The target is DNA polymerase III subunit epsilon from Pseudomonadota.

Target sequence: MDQYKEGQFRMDFENTGRANRKRRIFLDTETTGMSQATDRIVEVCAIEVDDDFNEIDSFHAFINPQRKVPWFVTRIHGLNNEFLDDKPIFSDIGRDLLLFLEGSELWAHNMSFDAGMLNAEFARNRLPTLEKVDCRLNCTLQLARSTFPGQKNSLDALLDRFAIDRSERRLHGAMIDTRLLVKVYQNLVSYRTKTS

Starting minibinder sequence: SELRREFDFYAQDDTRAELYQGLRSLFLKYRGGGPEEIAERLFRLVLETRNEMHLIMLLYVLHDQGISDARLEEFDERFEAHVAQ

The two are predicted to dock like this:
């Protein structure tokens, strides 16, 4: 299939069946901090799944934030300055990331955070927002809160509640967390179907 | 205390972003009594939770508010010592 690499084919998506394919993508980011205005993305993972939730394509990048990462931030994700210094900057990958995401059904746990961070990076690079390229933004945290009102609905709480194995996860990484999020989503939908 | 009640409210948050903003709001609300004093009071509440993510979000707040790295390292060391017991 010709759509997976920049420059290999300049195909019209309408002629390749894009109009006939529903794309569901789960994503997670790691950042230097919590501020859209001042902090930068250091890792992004986006995983496209089919209707059976098999991974069929993905985008994964470590990103040089073009600033020093405070020492305690590495406690979250393990990405230190020495590792990040030789990675692409966001301008190197931002267009390709946006093309991967466009027109899709997007899911993240607390989507307003991830979408805010992504849209800030896109704006710094004169790229359109996720909304402008017809991404539909959906939040697994909101879904969880409607499913389990009054309970904790962090990713970790849901992993425990659904007994999802997370033994390989020592630190928050975007790839492992995105894969765990796919499993959380599946369990949320299954639970809601059984209790509705 | 009022600070403990307010902290407990924000400590229930599901996300790093919500927790960060809650801790930031508490720091700013009480900084008039001394920024080092409120930093210590928030740290002691975080210590009781034994939750590393609570510590890290507090460190983000304190870092952004100009608390020195030496002080942040001291908090981290005290947390690690406490949790190890």
């Amino acid at each position: 299939m010709d759509q997976y690499k920049e420059g290999q084919f300049r195909m019209d998506f309408e002629n390749t069946g894009r109009a006939n394919r529903k794309r569901r993508i789960f994503l997670d980011t790691e950042t230097t901090g919590m501020s859209q205005a001042t902090d930068r993305i250091v890792e992004v993972c986006a995983i496209e799944v089919d209707d059976d939730f098999n991974e069929i394509d993905s985008f994964h990048a470590f990103i040089n934030p073009q600033r020093k990462v405070p020492w305690f931030v590495t406690r979250i994700h393990g990405l230190n300055n020495e590792f990040l210094d030789d990675k692409p900057i966001f301008s190197d990958i931002g267009r390709d990331l946006l093309l991967f995401l466009e027109g899709s059904e997007l899911w993240a746990h607390n989507m307003s955070f991830d979408a805010g961070m992504l849209n800030a990076e896109f704006a710094r690079n004169r790229l359109p927002t996720l909304e402008k390229v017809d991404c539909r933004l959906n939040c697994t945290l909101q879904l969880a809160r409607s499913t389990f009102p009054g309970q904790k609905n962090s990713l970790d709480a849901l992993l425990d509640r659904f007994a999802i194995d997370r033994s390989e996860r020592r630190l928050h990484g975007a790839m492992i967390d995105t894969r765990l999020l796919v499993k959380v989503y599946q369990n949320l939908v299954s639970y809601r179907t059984k209790t509705s | 205390s009022e600070l403990r009640r307010e902290f407990d409210f924000y400590a229930q948050d599901d996300t790093r972003a919500e927790l960060y903003q809650g801790l930031r709001s508490l720091f700013l609300k009480y900084r008039g009594g001394g920024p080092e004093e409120i930093a210590e009071r928030l740290f002691r509440l975080v210590l009781e939770t034994r939750n590393e993510m609570h510590l890290i979000m507090l460190l983000y707040v304190l870092h952004d508010q100009g608390i020195s790295d030496a002080r942040l390292e001291e908090f981290d060391e005290r947390f690690e010592a406490h949790v190890a017991q």

Every structure and every change in binding described here is a computed prediction, not a measurement.

Step 1 makes the mutation D69->T in helix 5 of the binder, where the aspartate only grazes the target's W71. Predicted binding is unchanged, so the starting design remains the parent sequence, the best so far and the basis for the next step. Threonine makes the same marginal contact, which suggests that neither short side chain contributes much in this setting.

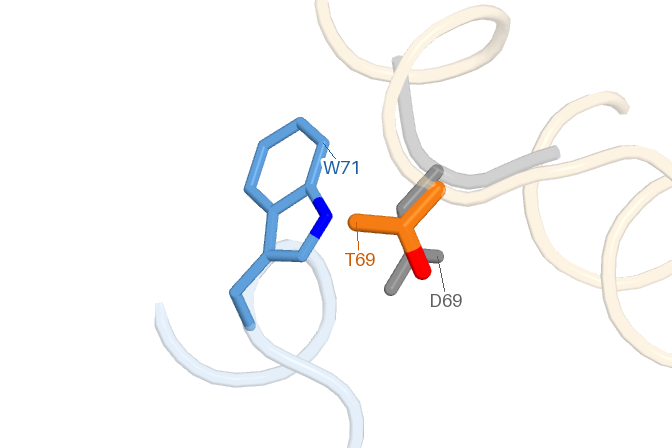
Binder mutation D69->T beside target W71, with the old side chain in gray, the new one in orange and the target in blue. Here and below, any dashes link polar atoms that lie close in one sampled model; the discussion ignores those that don't recur across predictions.

Step 2 combines D14->L and D76->N. The binder's loop residue D14 lies against target L141 and N153, forms a salt bridge with R145, and hydrogen bonds to the backbone of N153 and S154. Binder D76, in helix 5, rests on target W71 and pairs with R75. The result is a predicted loss, and both mutations are dropped. N76 keeps the W71 contact and hydrogen bonds to R75, but L14 merely brushes R145. The likelier cause is leucine's inability to replace the polar bonds of D14, although the two mutations are not separated.

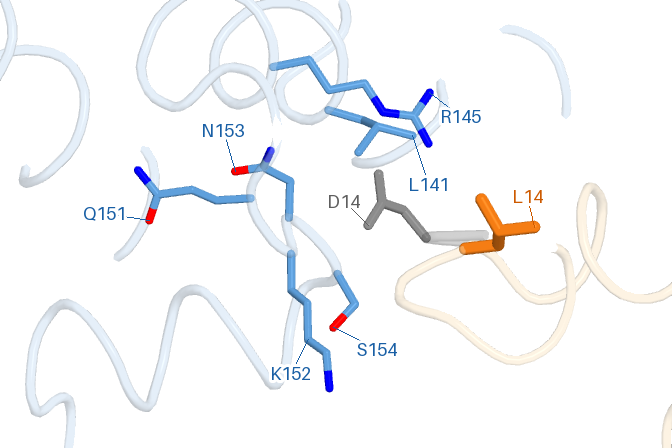
Binder mutation D14->L among target L141, R145, N153 and S154.

Step 3 introduces two tyrosines, H63->Y and D76->Y. Binder H63, in helix 4, touches target F72, while D76 meets target W71 and R75. By the model, the variant is about as likely to bind as the parent sequence, which is retained. Y63 reaches target P70 as well as F72, and Y76 lies along W71 and R75, with a hydrogen bond replacing the salt bridge. Binder Y60 also loses its hydrogen bond to the backbone of target T32, so added packing may be offset by weaker polar interactions.

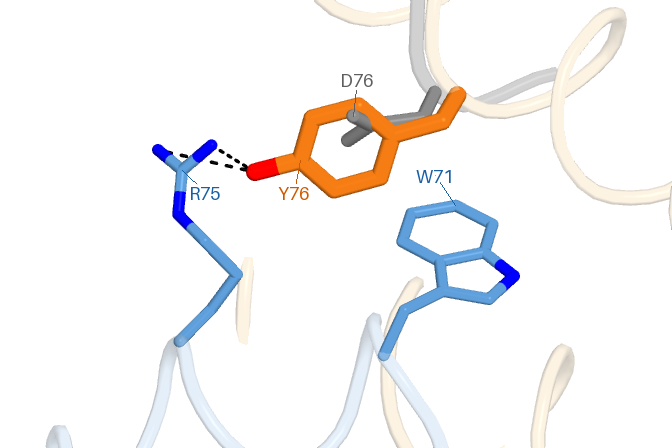
Binder mutation D76->Y next to target W71 and R75.

In step 4, E18->F replaces a glutamate in binder helix 2 that forms a salt bridge with target R145. Predicted binding holds level, and the mutation is set aside. The phenylalanine finds no lasting partner. Binder D13 takes over from D14 in pairing with R145, while D14 shifts its contacts toward target K152 and S154. The neighboring acidic residues seem able to cover for one another.

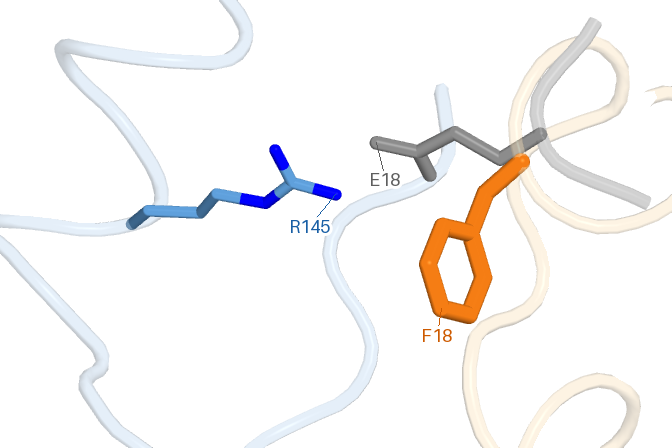
Binder mutation E18->F near target R145.

Step 5 pairs D14->Q with L59->W. Binder D14 holds its network around target R145, N153 and S154, and L59, in helix 4, sits against target F72. This variant is less likely to bind, by the model, and is discarded. The tryptophan spreads over target W71, F72 and R75, but Q14 retains only a faint contact with R145, and binder M53 and Y60 each lose an interaction. Both replacements of D14 accompany a loss, suggesting that its short, charged side chain suits the site, though tryptophan's bulk may also cost something.

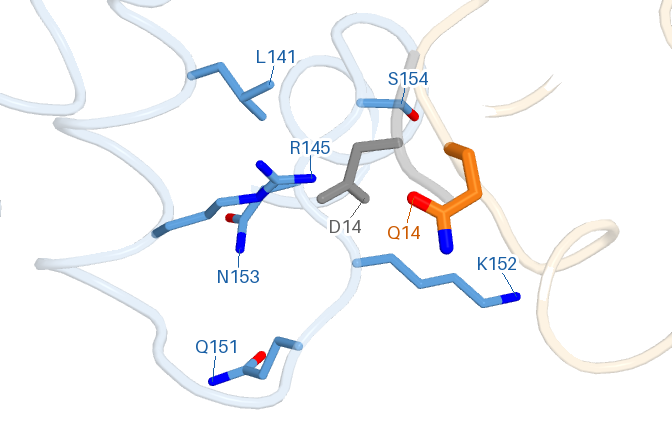
Binder mutation D14->Q among target L141, R145, N153 and S154.

Step 6 tests H63->Y alone, replacing the binder histidine that leans on target F72. A predicted gain follows, and Y63 enters the parent sequence. The tyrosine covers both P70 and F72 of the target, probably because its larger ring can span the proline and the aromatic side chain. The comparison with step 3 shows how a companion mutation can mask a useful one.

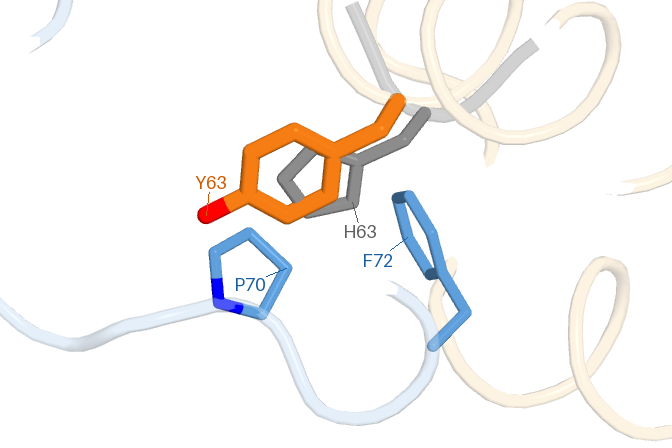
Binder mutation H63->Y beside target P70 and F72.

Step 7 changes two glutamates in binder helix 5, through E73->R and E80->Q. E73 lies against target W71, and E80 forms a salt bridge with target R75. The model rates the variant more likely to bind, and both mutations are carried forward. R73 stays on W71, Q80 hardly reaches R75, and binder D69 gains a hydrogen bond to W71. Arginine often sits favorably against a tryptophan ring, and it may also help position D69, but neither mutation can be credited alone.

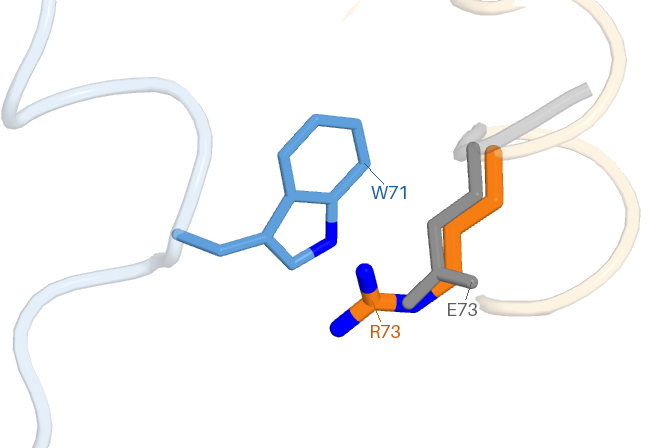
Binder mutation E73->R against target W71.

Step 8 makes Y60->I in binder helix 4. The tyrosine contacts target T32, G33, M34, F72 and V73, and hydrogen bonds to the T32 backbone. The outcome is a predicted gain, so I60 joins the parent sequence. Isoleucine gives up T32 but keeps the other partners, while binder I56 and L72 gain contact with target F72. A smaller side chain may let the helices settle around that ring, repaying the lost hydrogen bond.

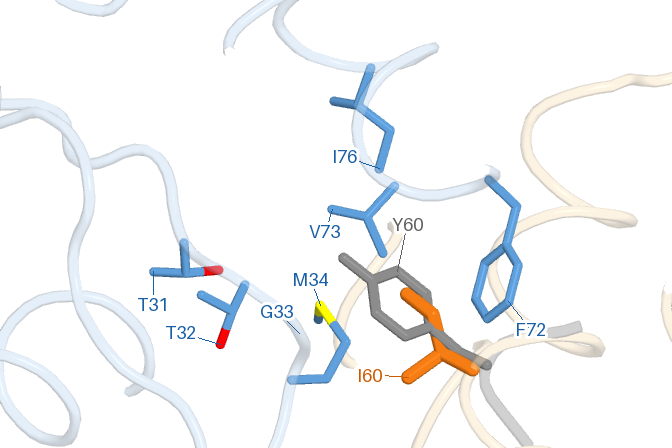
Binder mutation Y60->I among target T32, G33, M34, F72 and V73.

In step 9, I56->L alters a residue of binder helix 4 that rests on target F72 and I76. The prediction stays about the same, and I56 is kept. Leucine adds contact with target R75, while binder M53 loses its hold on I76. The change in branching appears to redistribute the packing without improving it.

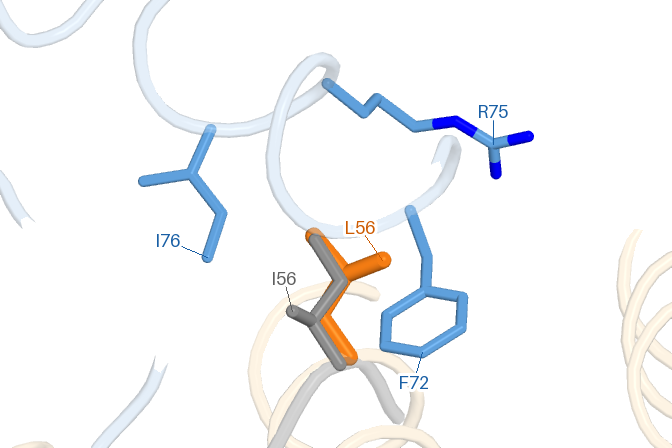
Binder mutation I56->L beside target F72, R75 and I76.

Step 10 adds two charges with Q12->E and Q80->K. Binder Q12, in helix 1, skims target K152, and Q80 is similarly loose against target R75. Neither gain nor loss is predicted, and the parent sequence stands. E12 forms no salt bridge with K152, and K80 puts a positive charge near the positive R75. Both positions are probably too peripheral for these charges to matter much.

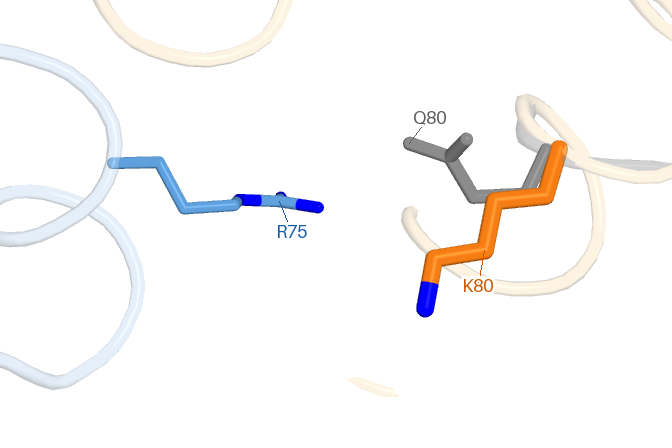
Binder mutation Q80->K near target R75.

Step 11 places L59->P within binder helix 4, where leucine contacts target F72. The predicted loss is large, and the mutation is rejected. Proline still touches F72, but binder E52, M53 and I56 lose their interactions with target R75, I76 and F72, respectively. Proline lacks the backbone amide hydrogen that a helix needs, so it probably distorts this one and displaces a whole row of side chains.

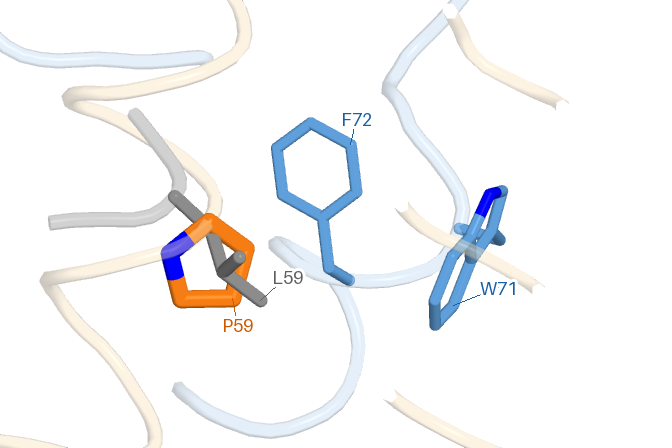
Binder mutation L59->P beside target W71 and F72.

Step 12 tries Q80->L at the binder glutamine that just reaches target R75. The model finds binding no more or less likely, and Q80 stays. Leucine makes an equally slight contact, presumably because there is little nonpolar target surface within its reach.

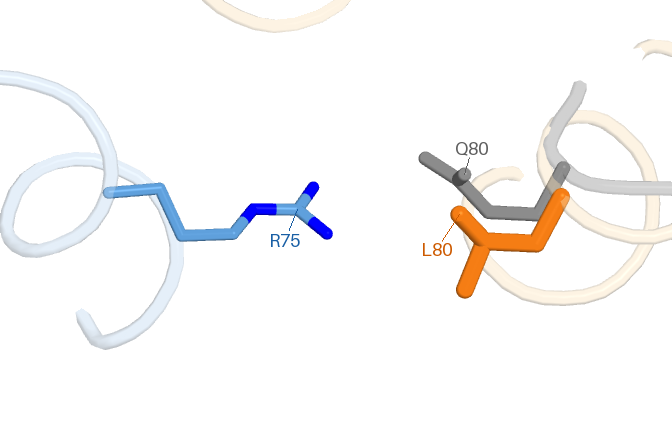
Binder mutation Q80->L near target R75.

In step 13, E52->W replaces a glutamate in binder helix 4 that pairs with the charge of target R75. Predicted binding is essentially unaltered, so the parent sequence keeps E52. Tryptophan lies across target R75 and I76, and the surface it covers may roughly compensate for the missing salt bridge.

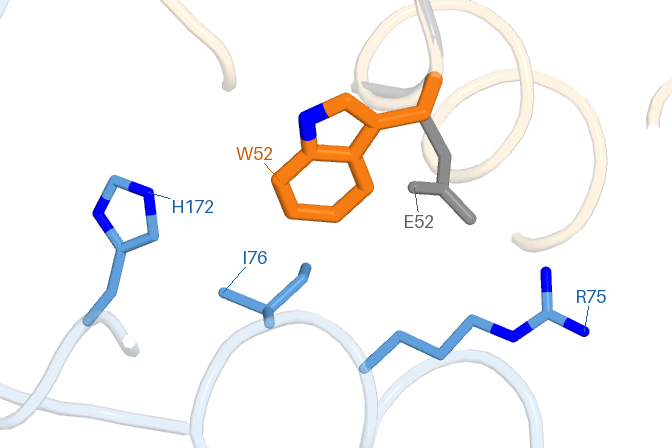
Binder mutation E52->W with target R75, I76 and H172.

Step 14 combines D13->Q and I60->K. In the parent sequence, binder loop residue D13 forms a salt bridge with target R145, and I60 contacts target G33, M34, F72 and V73. Together they bring a predicted gain, and both are adopted. Q13 scarcely touches R145, whereas K60 runs along target G33, P70 and F72 and forms a salt bridge with D39. Binder D14 gains contact with target L141, and binder R16 with target I76, though some packing is lost elsewhere. Lysine may suit the site by offering both a nonpolar stem and a charged tip, but the rearranged loop could equally explain the gain.

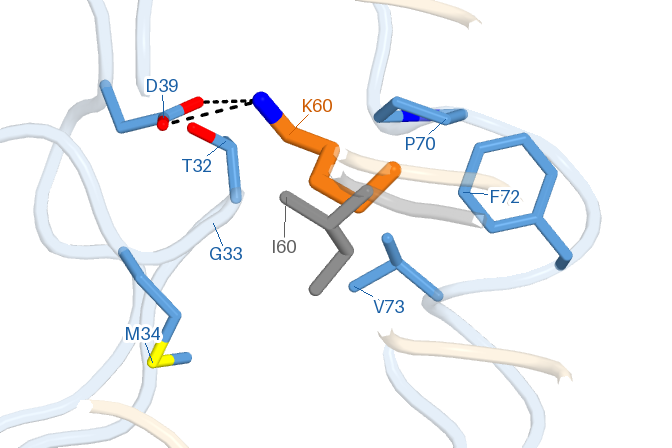
Binder mutation I60->K among target G33, M34, D39, P70, F72 and V73.

Step 15 makes M53->L in binder helix 4, where methionine lies against target I76. There is no appreciable predicted change, and M53 is retained. The shorter leucine only brushes I76, suggesting that close packing from this position is not essential.

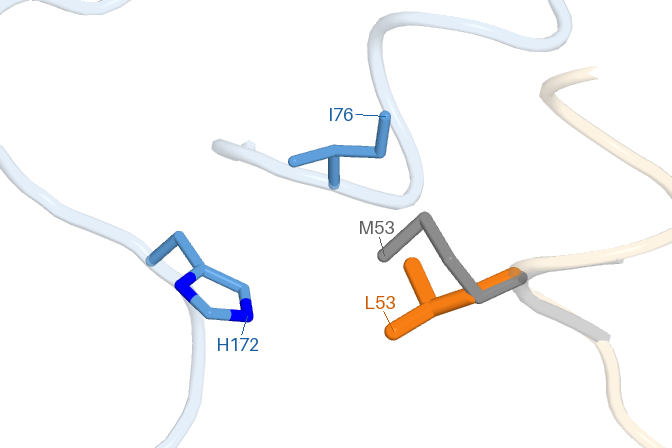
Binder mutation M53->L near target I76 and H172.

Step 16 restores two earlier residues with K60->I and Y63->H. Binder K60 pairs with target D39 and touches G33, and both K60 and Y63 contact target P70 and F72. The variant is about equally likely to bind, by the model, and the parent sequence is unchanged. I60 meets target M34, F72 and V73, H63 touches only F72, and binder L72 regains F72. The contacts do not readily explain why losing D39 and P70 costs so little, and the result cautions against crediting step 14 to lysine alone.

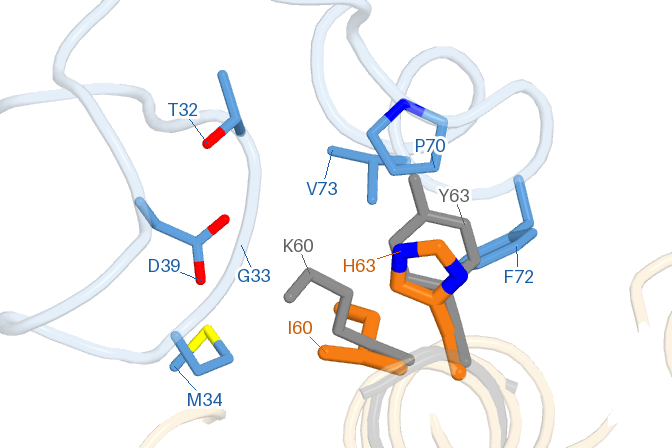
Binder mutations K60->I and Y63->H among target M34, D39, P70, F72 and V73.

Step 17 tests D76->Y by itself, at the binder aspartate that contacts target W71 and forms a salt bridge with R75. Predicted binding remains level, and the mutation is not kept. Tyrosine preserves the W71 contact and hydrogen bonds to R75, apparently an even exchange in this parent sequence.

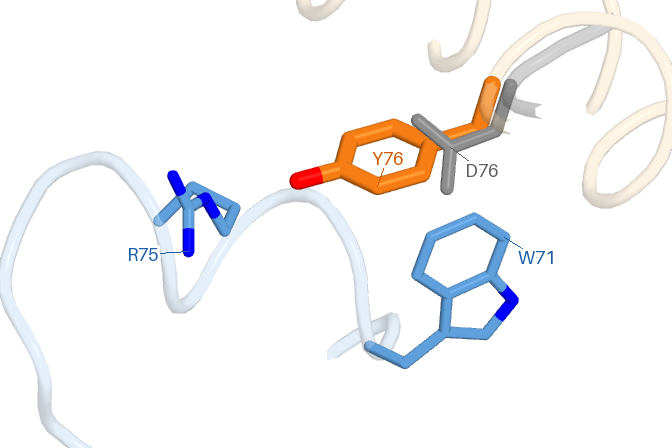
Binder mutation D76->Y next to target W71 and R75.

Step 18 joins Y63->N to Q80->K. Binder Y63 covers target P70 and F72, while Q80 grazes target R75. The model shows no clear difference, so neither mutation is taken up. N63 keeps only F72, and K80 again sits near the like charge of R75. Binder L72 comes back into contact with F72, which may make up for the smaller side chain at position 63.

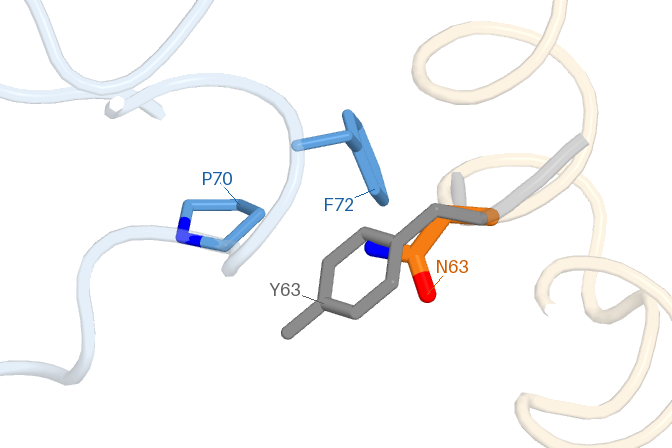
Binder mutation Y63->N beside target P70 and F72.

The best design overall comes from step 14 and is far more likely to bind than the start, by the model, with a confidently predicted interface. Relative to the start, it carries D13->Q, Y60->K, H63->Y, E73->R and E80->Q.

Final sequence: SELRREFDFYAQQDTRAELYQGLRSLFLKYRGGGPEEIAERLFRLVLETRNEMHLIMLLKVLYDQGISDARLREFDERFQAHVAQ

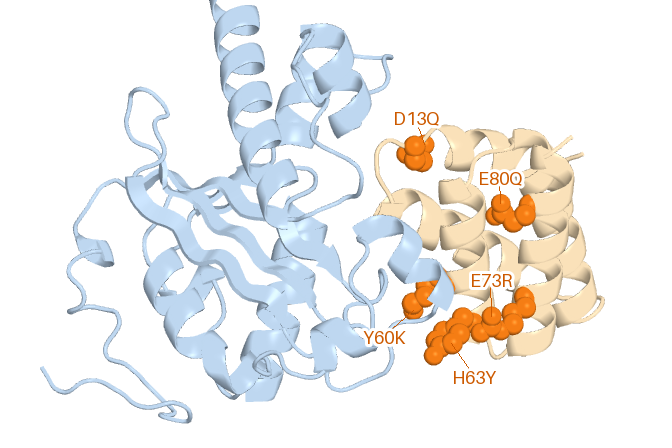
The whole final complex, with the target in pale blue, the binder in pale orange and the side chains that differ from the start as orange spheres.

The predictions favor a binder that lays an unbroken helix across target P70, F72 and I76. Binder I56 and L59 supply aliphatic packing, and tyrosine at 63 extends it, although its advantage depends on the surrounding sequence. Position 60 does better with isoleucine than with tyrosine, and also accommodates lysine, which reaches target D39. Alongside, binder D69, R73 and D76 surround target W71, with R73 and Q80 jointly preferred to two glutamates. Binder E52 and D76 pair with target R75, but either can give way to the aromatic residue tried there. Positions 53 and 80 tolerate some variety.

In the more polar patch, the predictions favor aspartate at binder position 14, bonding to target R145 and the backbone of N153 and S154. Binder R16 pairs with target E30 and binder Y20 rests on target M34, though neither is tested by mutation. The changes to avoid are replacing D14 with leucine or glutamine, each part of a pair with a predicted loss, possibly adding tryptophan's bulk at 59, and above all putting proline at that position in helix 4.